# Side-chain changes in a nanobody against an NTR domain-containing protein

The target is an NTR domain-containing protein from *Engystomops pustulosus*.

Target sequence: MCKNCHPAEIQCRVFYGGPDKSILISTLCSGAVCQCAEGSCPTRRRSVDLKEDRRQFACYSPRVVFGYRVTVVDTRKEEAFTVYTVHINEVLQKHADEKIRAGETRYFYQRSSCKMQLSNNKEYLIMGQDGQTKDQEGRMRYLLESNSWVEELAGPQVCKATRNRNACNEMTNFIDDYREHGCKV

Starting nanobody, numbered sequentially along the chain: EVQLLESGGGLVQAGDSLRLSCAASGRTSSILATGWFRQAPGKEREFVAAISVVGGRTYYADSVKGRFTISRDNAKNTVYLQMNSLKPEDTAIYYCAASTTAYLDEIKREDYYQYWGQGTQVTVSS

Folding the sequences together gives this model.
């Protein structure tokens, strides 16, 4: 995210490489070279050892504008970005991507300089606070940054172990409650 | 909760074809994968085939590749196992199973699946 730009007065330099040079980073800056603050990189969480509160993040830090269960089906590098192709397993909350449905494909972008890496064929909970990143055709381009919740969900085999029972119950209870009630208590 | 009902089992001769059906009811929108397992007398239950909602990907045990085809009819909430060129070794009780997760690397494992049918007998005579 570019923090040194005023949208009306500053233009961002377009990142090099990849066929999708039209990807807009969440802030459009006129007439300036964008500088992204440190900490713009996402981190991968794991349900089995999660220490952070999912509800606090989703609802109060500030409220996320989307929440999906996804499976990563492909990973591709485009010079400035690692691009994850995901299958949407379940839509828990949506805002600006009004046409999203379970079964559809979306693309999540991570700056190549970031160390996080998602694994193909694993399921993740992704929640985010930036619903404004779109391409020139108005299609959502999901940018993963430090304000993204990216959590590797625990699978059925992992959840059979007694030591993981509480973590798996908390994972399942949050997802079930969020599906039903969102941020309402 | 999800309930699964298998049908289509029976007695056939070697070389014949048979189509099994697995009809799902209840919270069917939560199903992300459906699999078939089989258990012959005196043997452990083994994976046969699975289909995932992720890209419609299909998975097969080596012993059935090229002979069996798994498919899904979303409008009917039904998964089919088309079994061609049946052999006496295919004789077993066939179980349908469903999972609410999409951890594709684990899809061949029994513990991947939370819901199970009661099974349908397939007998292939020489």
């Amino acid at each position: 995210m570019c923090k040194n730009c005023h949208p009306a007065e500053i233009q961002c330099r377009v990142f090099y490489g990849g066929p999708d040079k039209s990807i807009l980073i969440s802030t459009l800056c006129s007439g300036a070279v964008c500088q992204c603050a440190e900490g713009s990189c996402p981190t991968r969480r794991r349900s089995v050892d999660l220490k952070e509160d999912r509800r606090q993040f989703a609802c109060y830090s500030p409220r996320v504008v989307f929440g999906y269960r996804v499976t990563v089906v492909d990973t591709r590098k485009e010079e400035a970005f690692t691009v994850y192709t995901v299958h949407i397993n379940e839509v828990l909350q949506k805002h600006a991507d009004e046409k999203i449905r379970a079964g559809e494909t979306r693309y999540f972008y991570q700056r190549s300089s970031c160390k996080m890496q998602l694994s193909n064929n694993k399921e993740y909970l992704i929640m985010g606070q930036d619903g404004q990143t779109k391409d020139q055709e108005g299609r959502m381009r999901y940018l993963l940054e430090s304000n993204s919740w990216v959590e590797e969900l625990a699978g059925p085999q992992v959840c059979k172990a007694t030591r993981n029972r509480n973590a798996c119950n908390e994972m399942t209870n949050f997802i079930d409650d969020y599906r039903e009630h969102g941020c309402k208590v | 909760e999800v309930q699964l009902l298998e049908s289509g089992g029976g007695l056939v001769q070697a070389g014949d074809s048979l189509r099994l059906s697995c009809a799902a009811s209840g919270r069917t929108s939560s199903i992300l994968a459906t699999g078939w397992f089989r258990q012959a007398p005196g043997k452990e239950r083994e994976f046969v085939a699975a289909i995932s909602v992720v890209g419609g990907r299909t998975y097969y045990a080596d012993s059935v590749k090229g002979r069996f085809t798994i498919s899904r009819d979303n409008a009917k909430n039904t998964v089919y196992l088309q079994m061609n060129s049946l052999k006496p070794e295919d004789t077993a009780i066939y179980y349908c199973a469903a999972s609410t997760t999409a951890y594709l690397d684990e899809i061949k494992r029994e513990d991947y699946y939370q819901y199970w049918g009661q099974g349908t007998q397939v007998t292939v005579s020489s």

All structures and binding effects described here are computed predictions, and none has been measured.

## Trial 1: Ala33→Ser

The Ala33→Ser variant is predicted to bind the target far more tightly than the starting design. Neither side chain at this CDR1 position makes lasting contact with the target, although the binder's Tyr112, in CDR3, now rests against target Pro156. The added hydroxyl may act indirectly by settling the binding loops, but the contacts do not explain so large a gain. This variant becomes the current lead.

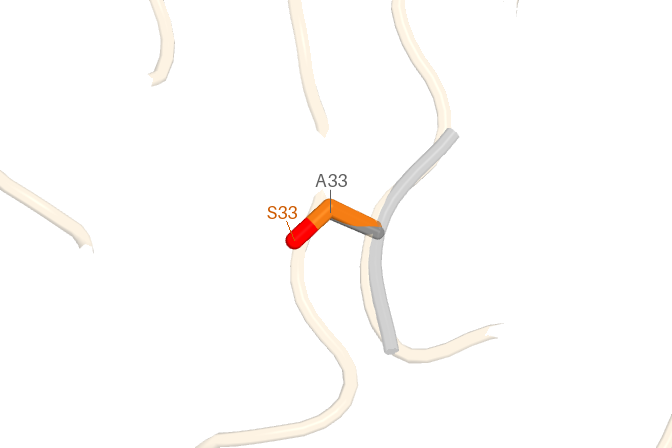
Ala33→Ser is shown with no target residue near enough to draw; close-ups color the old side chain gray, the new one orange and target residues blue. Throughout, dashed lines are the polar contacts of just the one model drawn; the text counts only contacts that most of the models share.

## Trial 2: Leu104→Tyr and Asp111→Glu

In simulations of the complex, the Leu104→Tyr, Asp111→Glu variant binds much less favorably than the current lead. In the lead's CDR3, Leu104 lies against target Thr71 and Asn121 and shares a backbone hydrogen bond with the latter, while Asp111 forms a salt bridge with target Lys160. The variant has no reliable placement on the target. Tyrosine may be too bulky, or glutamate's extra length may disturb the charge pair. Neither change is kept.

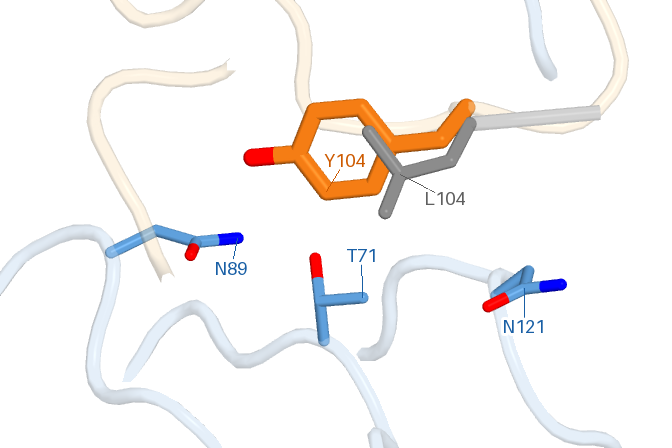
Leu104→Tyr is overlaid on the earlier pose beside target Thr71, Asn89 and Asn121.

## Trial 3: Gly55→Leu and Thr101→Arg

By the model's reckoning, the Gly55→Leu, Thr101→Arg variant is a far stronger binder than the current lead. In CDR2, Gly55 only grazes target His87, whereas leucine makes a hydrophobic contact with target Val73. In CDR3, Thr101 just brushes target Arg69, Glu123 and Pro156. Arginine forms a salt bridge with Glu123 and a hydrogen bond to the backbone of target Ala154.

These additions appear to outweigh the nearby positive charge of Arg69 and the loss of a backbone hydrogen bond from binder Val53 to His87. The credit cannot be divided between the changes, and both enter the current lead.

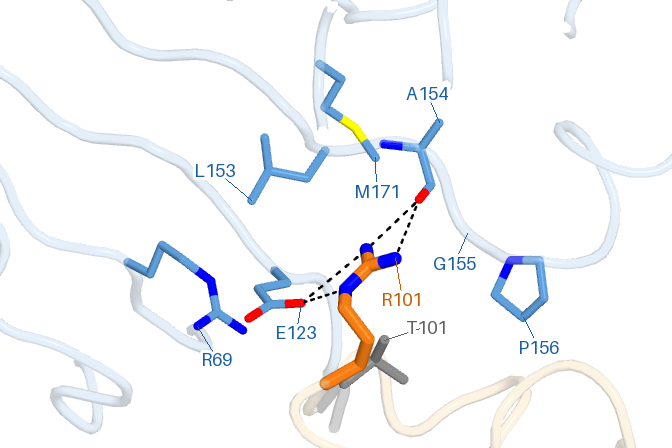
Thr101→Arg is shown with target Arg69, Glu123, Ala154 and Pro156.

## Trial 4: Leu55→Gly and Leu104→Arg

For the Leu55→Gly, Leu104→Arg variant, we'd expect binding to be much weaker than the current lead's. No dependable bound structure emerges. Glycine removes the side chain that meets target Val73, and arginine puts a long, charged group where leucine lies against target Thr71 and Asn121. Earlier designs dock with Gly55, which casts suspicion on Arg104 without isolating it. Both leucines stay.

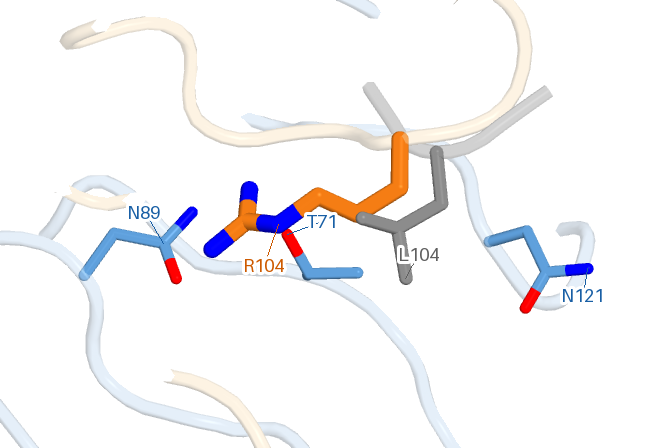
Leu104→Arg is overlaid on the earlier pose near target Thr71, Asn89 and Asn121.

## Trial 5: Tyr103→His

The Tyr103→His variant should, by prediction, bind less tightly than the current lead. Tyr103, in CDR3, lies along target Lys122, Glu123 and Gly155 and hydrogen bonds to Glu152. Histidine gives up Lys122 and Glu152, instead hydrogen bonding to Glu123 and the Leu153 backbone and touching the target loop from Leu153 to Gly155.

Meanwhile, binder Arg101 moves away from target Arg69 but loses its bonds to Glu123 and Ala154. Binder Arg57 gains contact with target Val73, and binder Asp105 a salt bridge with Lys122, apparently without making up the loss. The shorter ring may compete with Arg101 for Glu123. Tyrosine is retained.

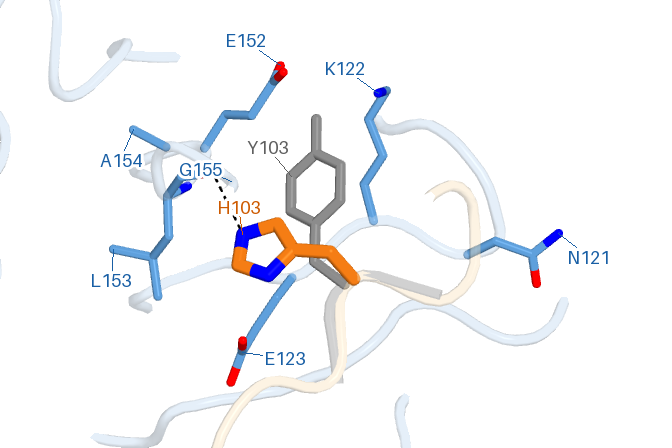
Tyr103→His is shown among target Lys122, Glu123, Glu152 and Leu153.

## Trial 6: Val53→Leu and Tyr103→Trp

When the complex is simulated, the Val53→Leu, Tyr103→Trp variant binds far less favorably than the current lead. Its position on the target is uncertain. Val53, in CDR2, only skims target His87, so little direct contact is at stake there. Tryptophan replaces the hydroxyl suited to target Glu152 with a larger ring system. Either enlargement could upset the fit, and both are dropped.

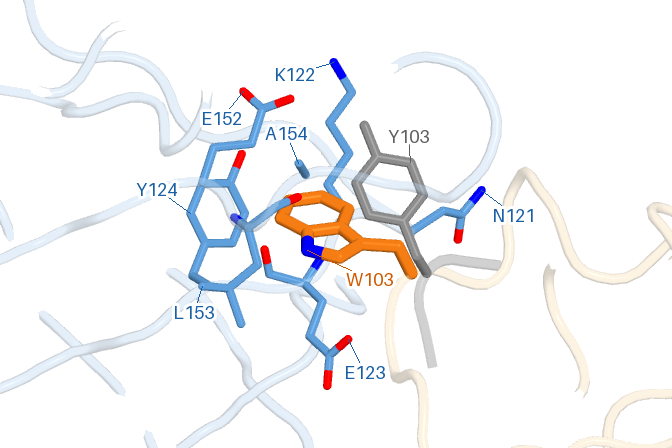
Tyr103→Trp is overlaid on the earlier pose with target Lys122, Glu123 and Glu152.

## Trial 7: Leu55→Met and Leu104→Phe

The model rates the Leu55→Met, Leu104→Phe variant a much weaker binder than the current lead. It finds no convincing bound arrangement, although both replacements are hydrophobic. Methionine is more flexible than the leucine against target Val73, and phenylalanine is broader than the leucine between target Thr71 and Asn121. The results so far suggest limited room at position 104, though each replacement there comes with another change. The lead stands.

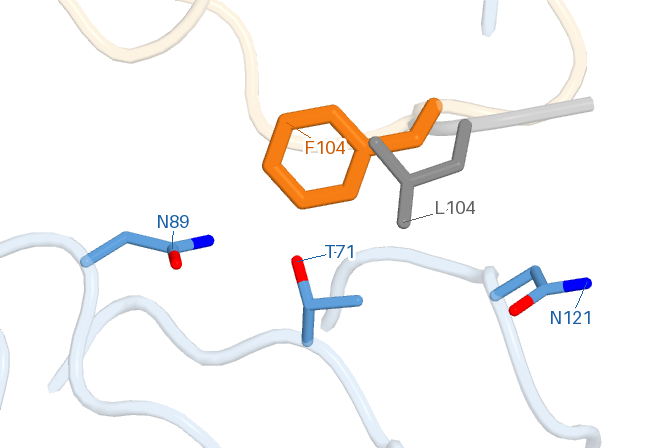
Leu104→Phe is overlaid on the earlier pose next to target Thr71, Asn89 and Asn121.

## Trial 8: Arg101→Lys

We'd expect the Arg101→Lys variant to bind far more weakly than the current lead. The charge is conserved, yet the model cannot place the variant with confidence. Arginine's flat guanidinium group can engage target Glu123 and the Ala154 backbone together. Lysine's shorter side chain, ending in a compact amine, probably cannot span both while bringing the same charge near target Arg69. Arginine stays.

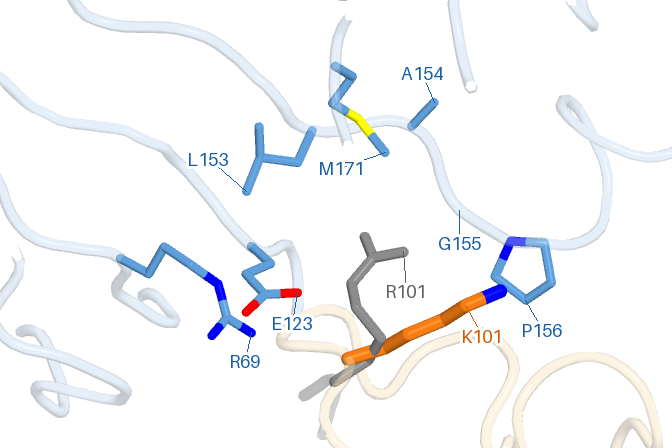
Arg101→Lys is overlaid on the earlier pose with target Arg69, Glu123 and Ala154.

## Trial 9: Leu32→Pro and Ala102→Arg

The Leu32→Pro, Ala102→Arg variant is expected to bind much less tightly than the current lead. No clear docking position is found. In the lead, Leu32 of CDR1 rests on target Asn89, and the backbone of Ala102 in CDR3 hydrogen bonds to target Thr71 and Glu123. Proline could distort CDR1, while arginine may not fit where the backbone approaches the target so closely. Neither is adopted.

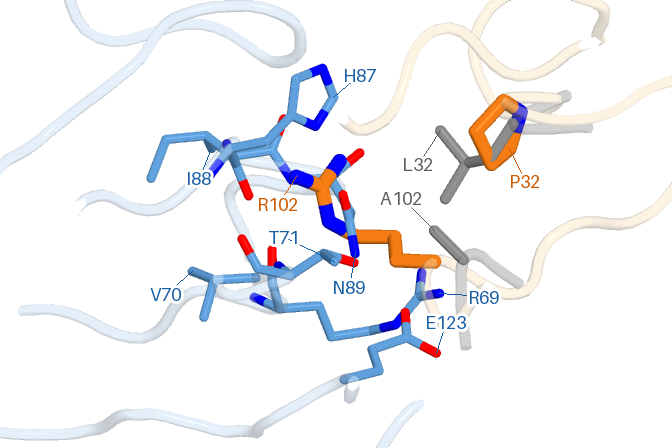
Ala102→Arg and Leu32→Pro are overlaid on the earlier pose near target Arg69, Thr71, Asn89 and Glu123.

## Trial 10: Val54→Gln

In simulations, the Val54→Gln variant binds far less favorably than the current lead. Val54, in CDR2, sits against His87 on a target strand, and with glutamine the bound arrangement becomes uncertain. This spot appears to suit a compact, nonpolar side chain better than a longer amide that needs hydrogen-bonding partners. Valine is kept.

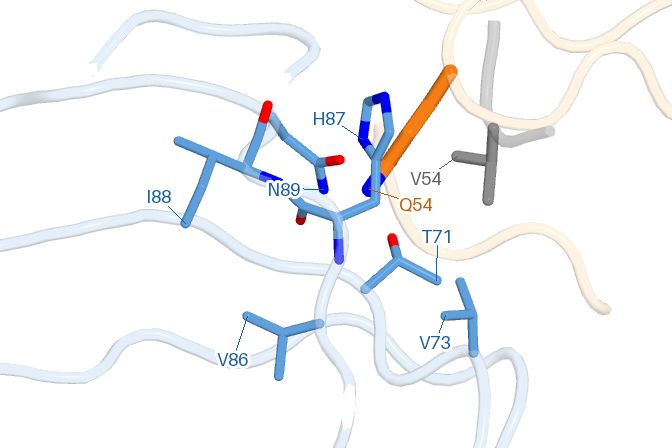
Val54→Gln is overlaid on the earlier pose beside target Thr71, Val73 and His87.

## Trial 11: Asp105→Leu and Arg109→Asp

By the model's estimate, the Asp105→Leu, Arg109→Asp variant is a stronger binder than the current lead. Both positions are in CDR3. Leu105 trades aspartate's hydrogen bond to target Asn121 for close contact with Asn121 and Lys122, whose long hydrocarbon stem can suit a nonpolar neighbor. Asp109 maintains contact with Gln157 on a target helix and removes arginine's positive charge from beside target Lys160. Better packing, reduced repulsion or both may account for the gain. The pair joins the current lead.

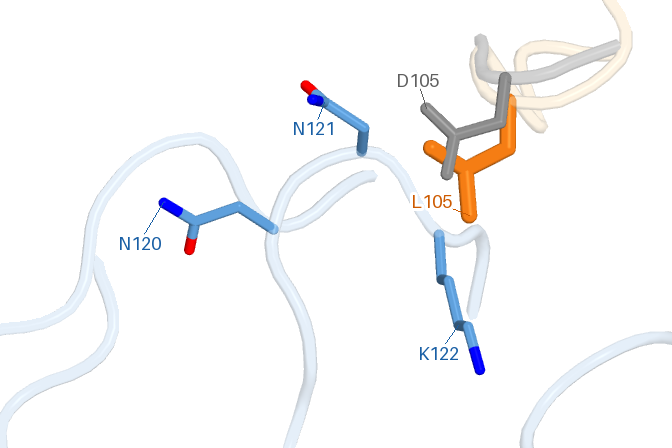
Asp105→Leu is shown with target Asn120, Asn121 and Lys122.

## Trial 12: Arg101→Lys and Tyr103→Phe

For the Arg101→Lys, Tyr103→Phe variant, expected binding is much weaker than the current lead's. The variant lacks a trustworthy bound structure. Lysine again displaces the arginine linking target Glu123 and Ala154, and phenylalanine has no hydroxyl to offer target Glu152. Because lysine alone has a large effect in trial 8, this result says little about the hydroxyl's value. Both changes are set aside.

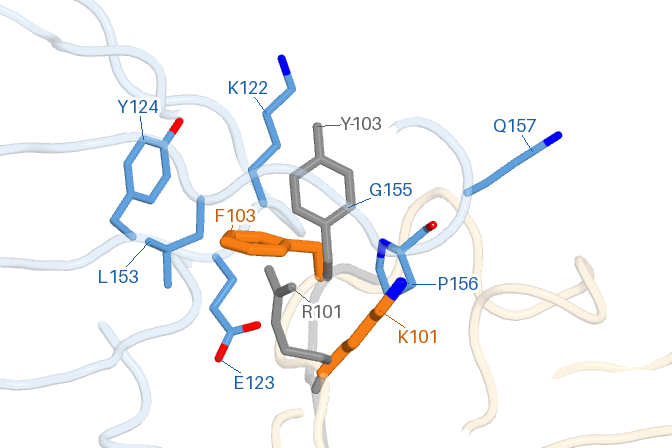
Tyr103→Phe and Arg101→Lys are overlaid on the earlier pose with target Lys122, Glu123, Leu153 and Pro156.

## Trial 13: Val54→Leu and Arg57→Phe

The Val54→Leu, Arg57→Phe variant should bind far less tightly than the current lead, according to the prediction. It settles into no reliable position. In the lead's CDR2, Val54 fits against target Thr71 and His87, and Arg57 hydrogen bonds to target Asn121. Phenylalanine's side chain cannot supply that bond, and leucine, like glutamine before it, may be too long for position 54. The effects are not separable, and the lead is unchanged.

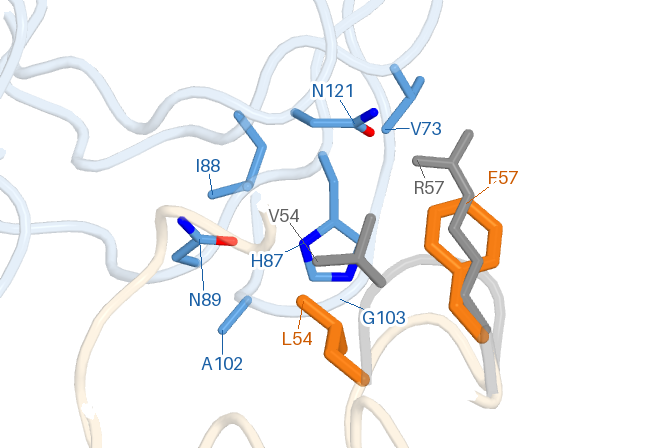
Val54→Leu and Arg57→Phe are overlaid on the earlier pose near target Val73, His87 and Asn121.

## Trial 14: Leu32→Asp

In the simulated complex, the Leu32→Asp variant binds much less favorably than the current lead. Replacing the leucine that lies against target Asn89 leaves the docking uncertain. Aspartate offers less nonpolar surface, and its charge is costly to shield from water, either of which could explain the result. Leucine remains.

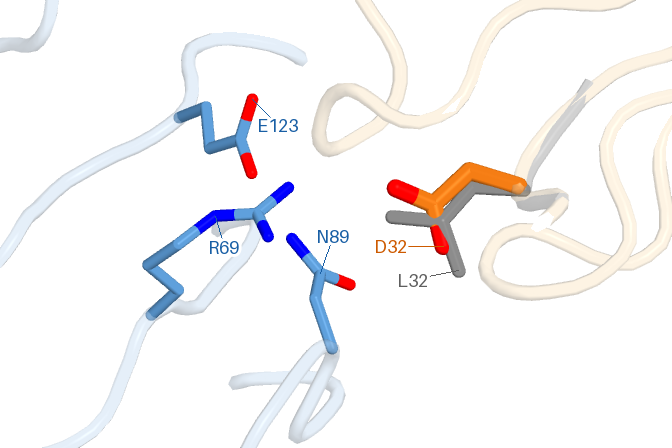
Leu32→Asp is overlaid on the earlier pose with target Arg69, Asn89 and Glu123.

## Trial 15: Leu32→Pro

By the model's reckoning, the Leu32→Pro variant is a far weaker binder than the current lead. It still docks, but proline loses leucine's contact with target Asn89 and makes no steady replacement. Together with the aspartate result, this suggests that position 32 needs a nonpolar side chain with leucine's reach. Proline could therefore account for the decline in trial 9, leaving the effect of Ala102→Arg unresolved. The change is discarded.

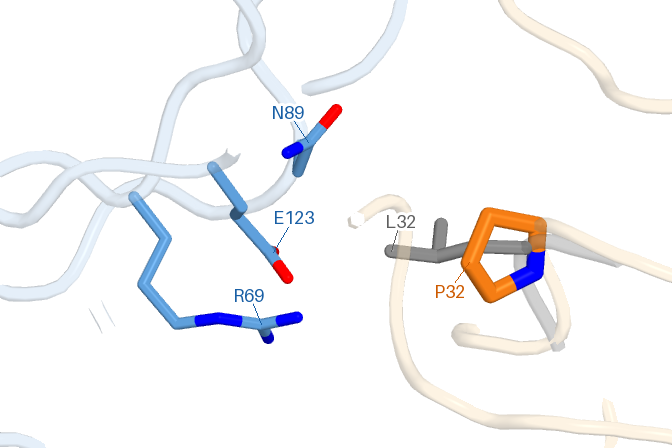
Leu32→Pro is shown near target Arg69, Asn89 and Glu123.

## Trial 16: Arg101→Tyr and Tyr103→Trp

For the Arg101→Tyr, Tyr103→Trp variant, we'd expect much weaker binding than the current lead's. Tyr101 still touches target Pro156 but loses arginine's bonds to Glu123 and Ala154. Trp103 spreads over target Lys122 and the stretch from Glu152 to Gly155, without the hydrogen bond to Glu152. Binder Leu104 also loses its packing against target Thr71 and Asn121, and binder Glu106 its contact with Gly155. Aromatic surface seems a poor substitute for this polar network, and neither change is kept.

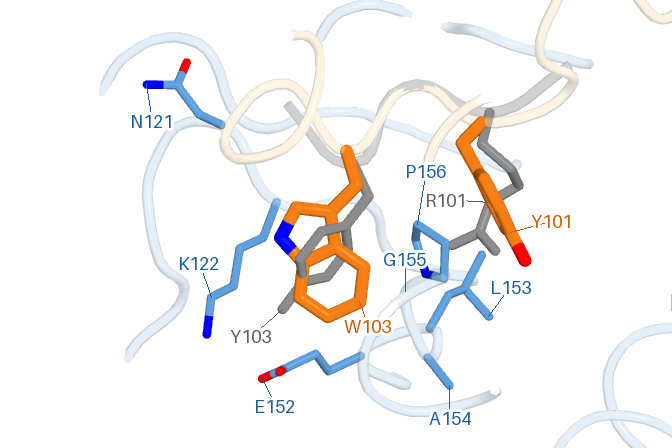
Tyr103→Trp and Arg101→Tyr are shown with target Lys122, Glu152, Ala154 and Pro156.

## Trial 17: Tyr103→Lys and Glu106→Tyr

The Tyr103→Lys, Glu106→Tyr variant is predicted to bind far less tightly than the current lead. No credible bound arrangement is found. Lysine could in principle pair with target Glu123 or Glu152, but it lacks the ring that lies across this surface. Tyrosine adds bulk where Glu106, in CDR3, meets target Gly155 and Gln157 and hydrogen bonds to the Gln157 backbone. Either change may be responsible, and both are dropped.

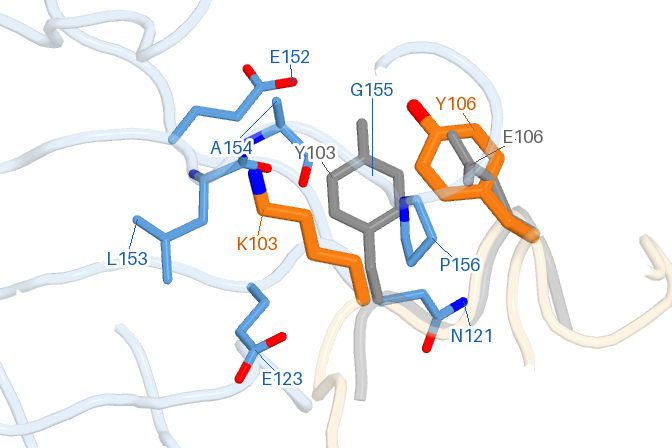
Tyr103→Lys and Glu106→Tyr are overlaid on the earlier pose near target Glu123, Glu152 and Gly155.

## Trial 18: Arg101→Pro and Tyr103→Gly

In simulations, the Arg101→Pro, Tyr103→Gly variant binds much less favorably than the current lead. It cannot be positioned reliably. The changes remove the side chains that bond to target Glu123, Glu152 and Ala154. Proline's rigidity and glycine's flexibility may also reshape the backbone around binder Ala102, which itself hydrogen bonds to the target. The lead is retained.

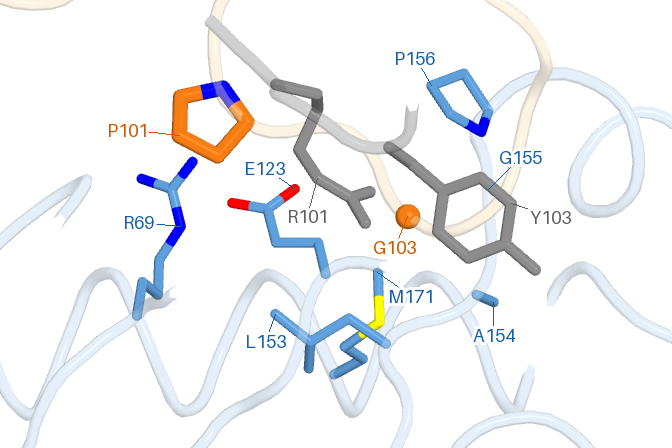
Arg101→Pro and Tyr103→Gly are overlaid on the earlier pose with target Arg69, Glu123, Ala154 and Pro156.

## The resulting design

The best design overall comes from trial 11 and carries Ala33→Ser, Gly55→Leu, Thr101→Arg, Asp105→Leu and Arg109→Asp. It is predicted to bind far more strongly than the starting nanobody, with a confidently modelled interface.

Final sequence: EVQLLESGGGLVQAGDSLRLSCAASGRTSSILSTGWFRQAPGKEREFVAAISVVLGRTYYADSVKGRFTISRDNAKNTVYLQMNSLKPEDTAIYYCAASTRAYLLEIKDEDYYQYWGQGTQVTVSS

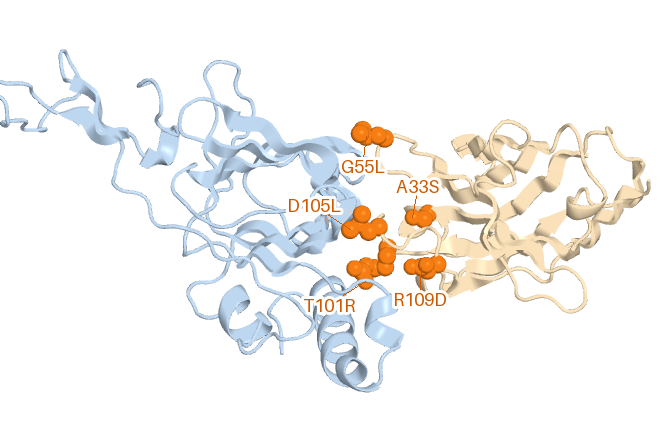
The whole final complex is shown with the target pale blue, the binder pale orange and side chains that differ from the start as orange spheres.

## What the predictions favor for this target

The predictions favor a CDR3 held close to the target's strands by backbone hydrogen bonds from Thr100, Ala102 and Leu104. Within it, they prefer arginine at 101, linking target Glu123 and Ala154, and tyrosine at 103, reaching target Glu152. Leucines at 104 and 105 cover the surface around target Asn121. Acidic residues at 106, 109 and 111 face the helix bearing target Gln157 and Lys160, although their separate contributions are untested.

Outside CDR3, the favored side chains are mostly modest in size and nonpolar: Leu32 against target Asn89, Val54 against Thr71 and His87, and Leu55 against Val73. Binder Arg57 adds a hydrogen bond to Asn121, and Ser33 appears to help indirectly.

Single changes argue against lysine at 101, histidine at 103, glutamine at 54, and aspartate or proline at 32. Larger residues at 104 also look unfavorable, though only in paired changes. Matching charge or hydrophobicity alone appears insufficient here, since the predictions also favor a particular reach and shape.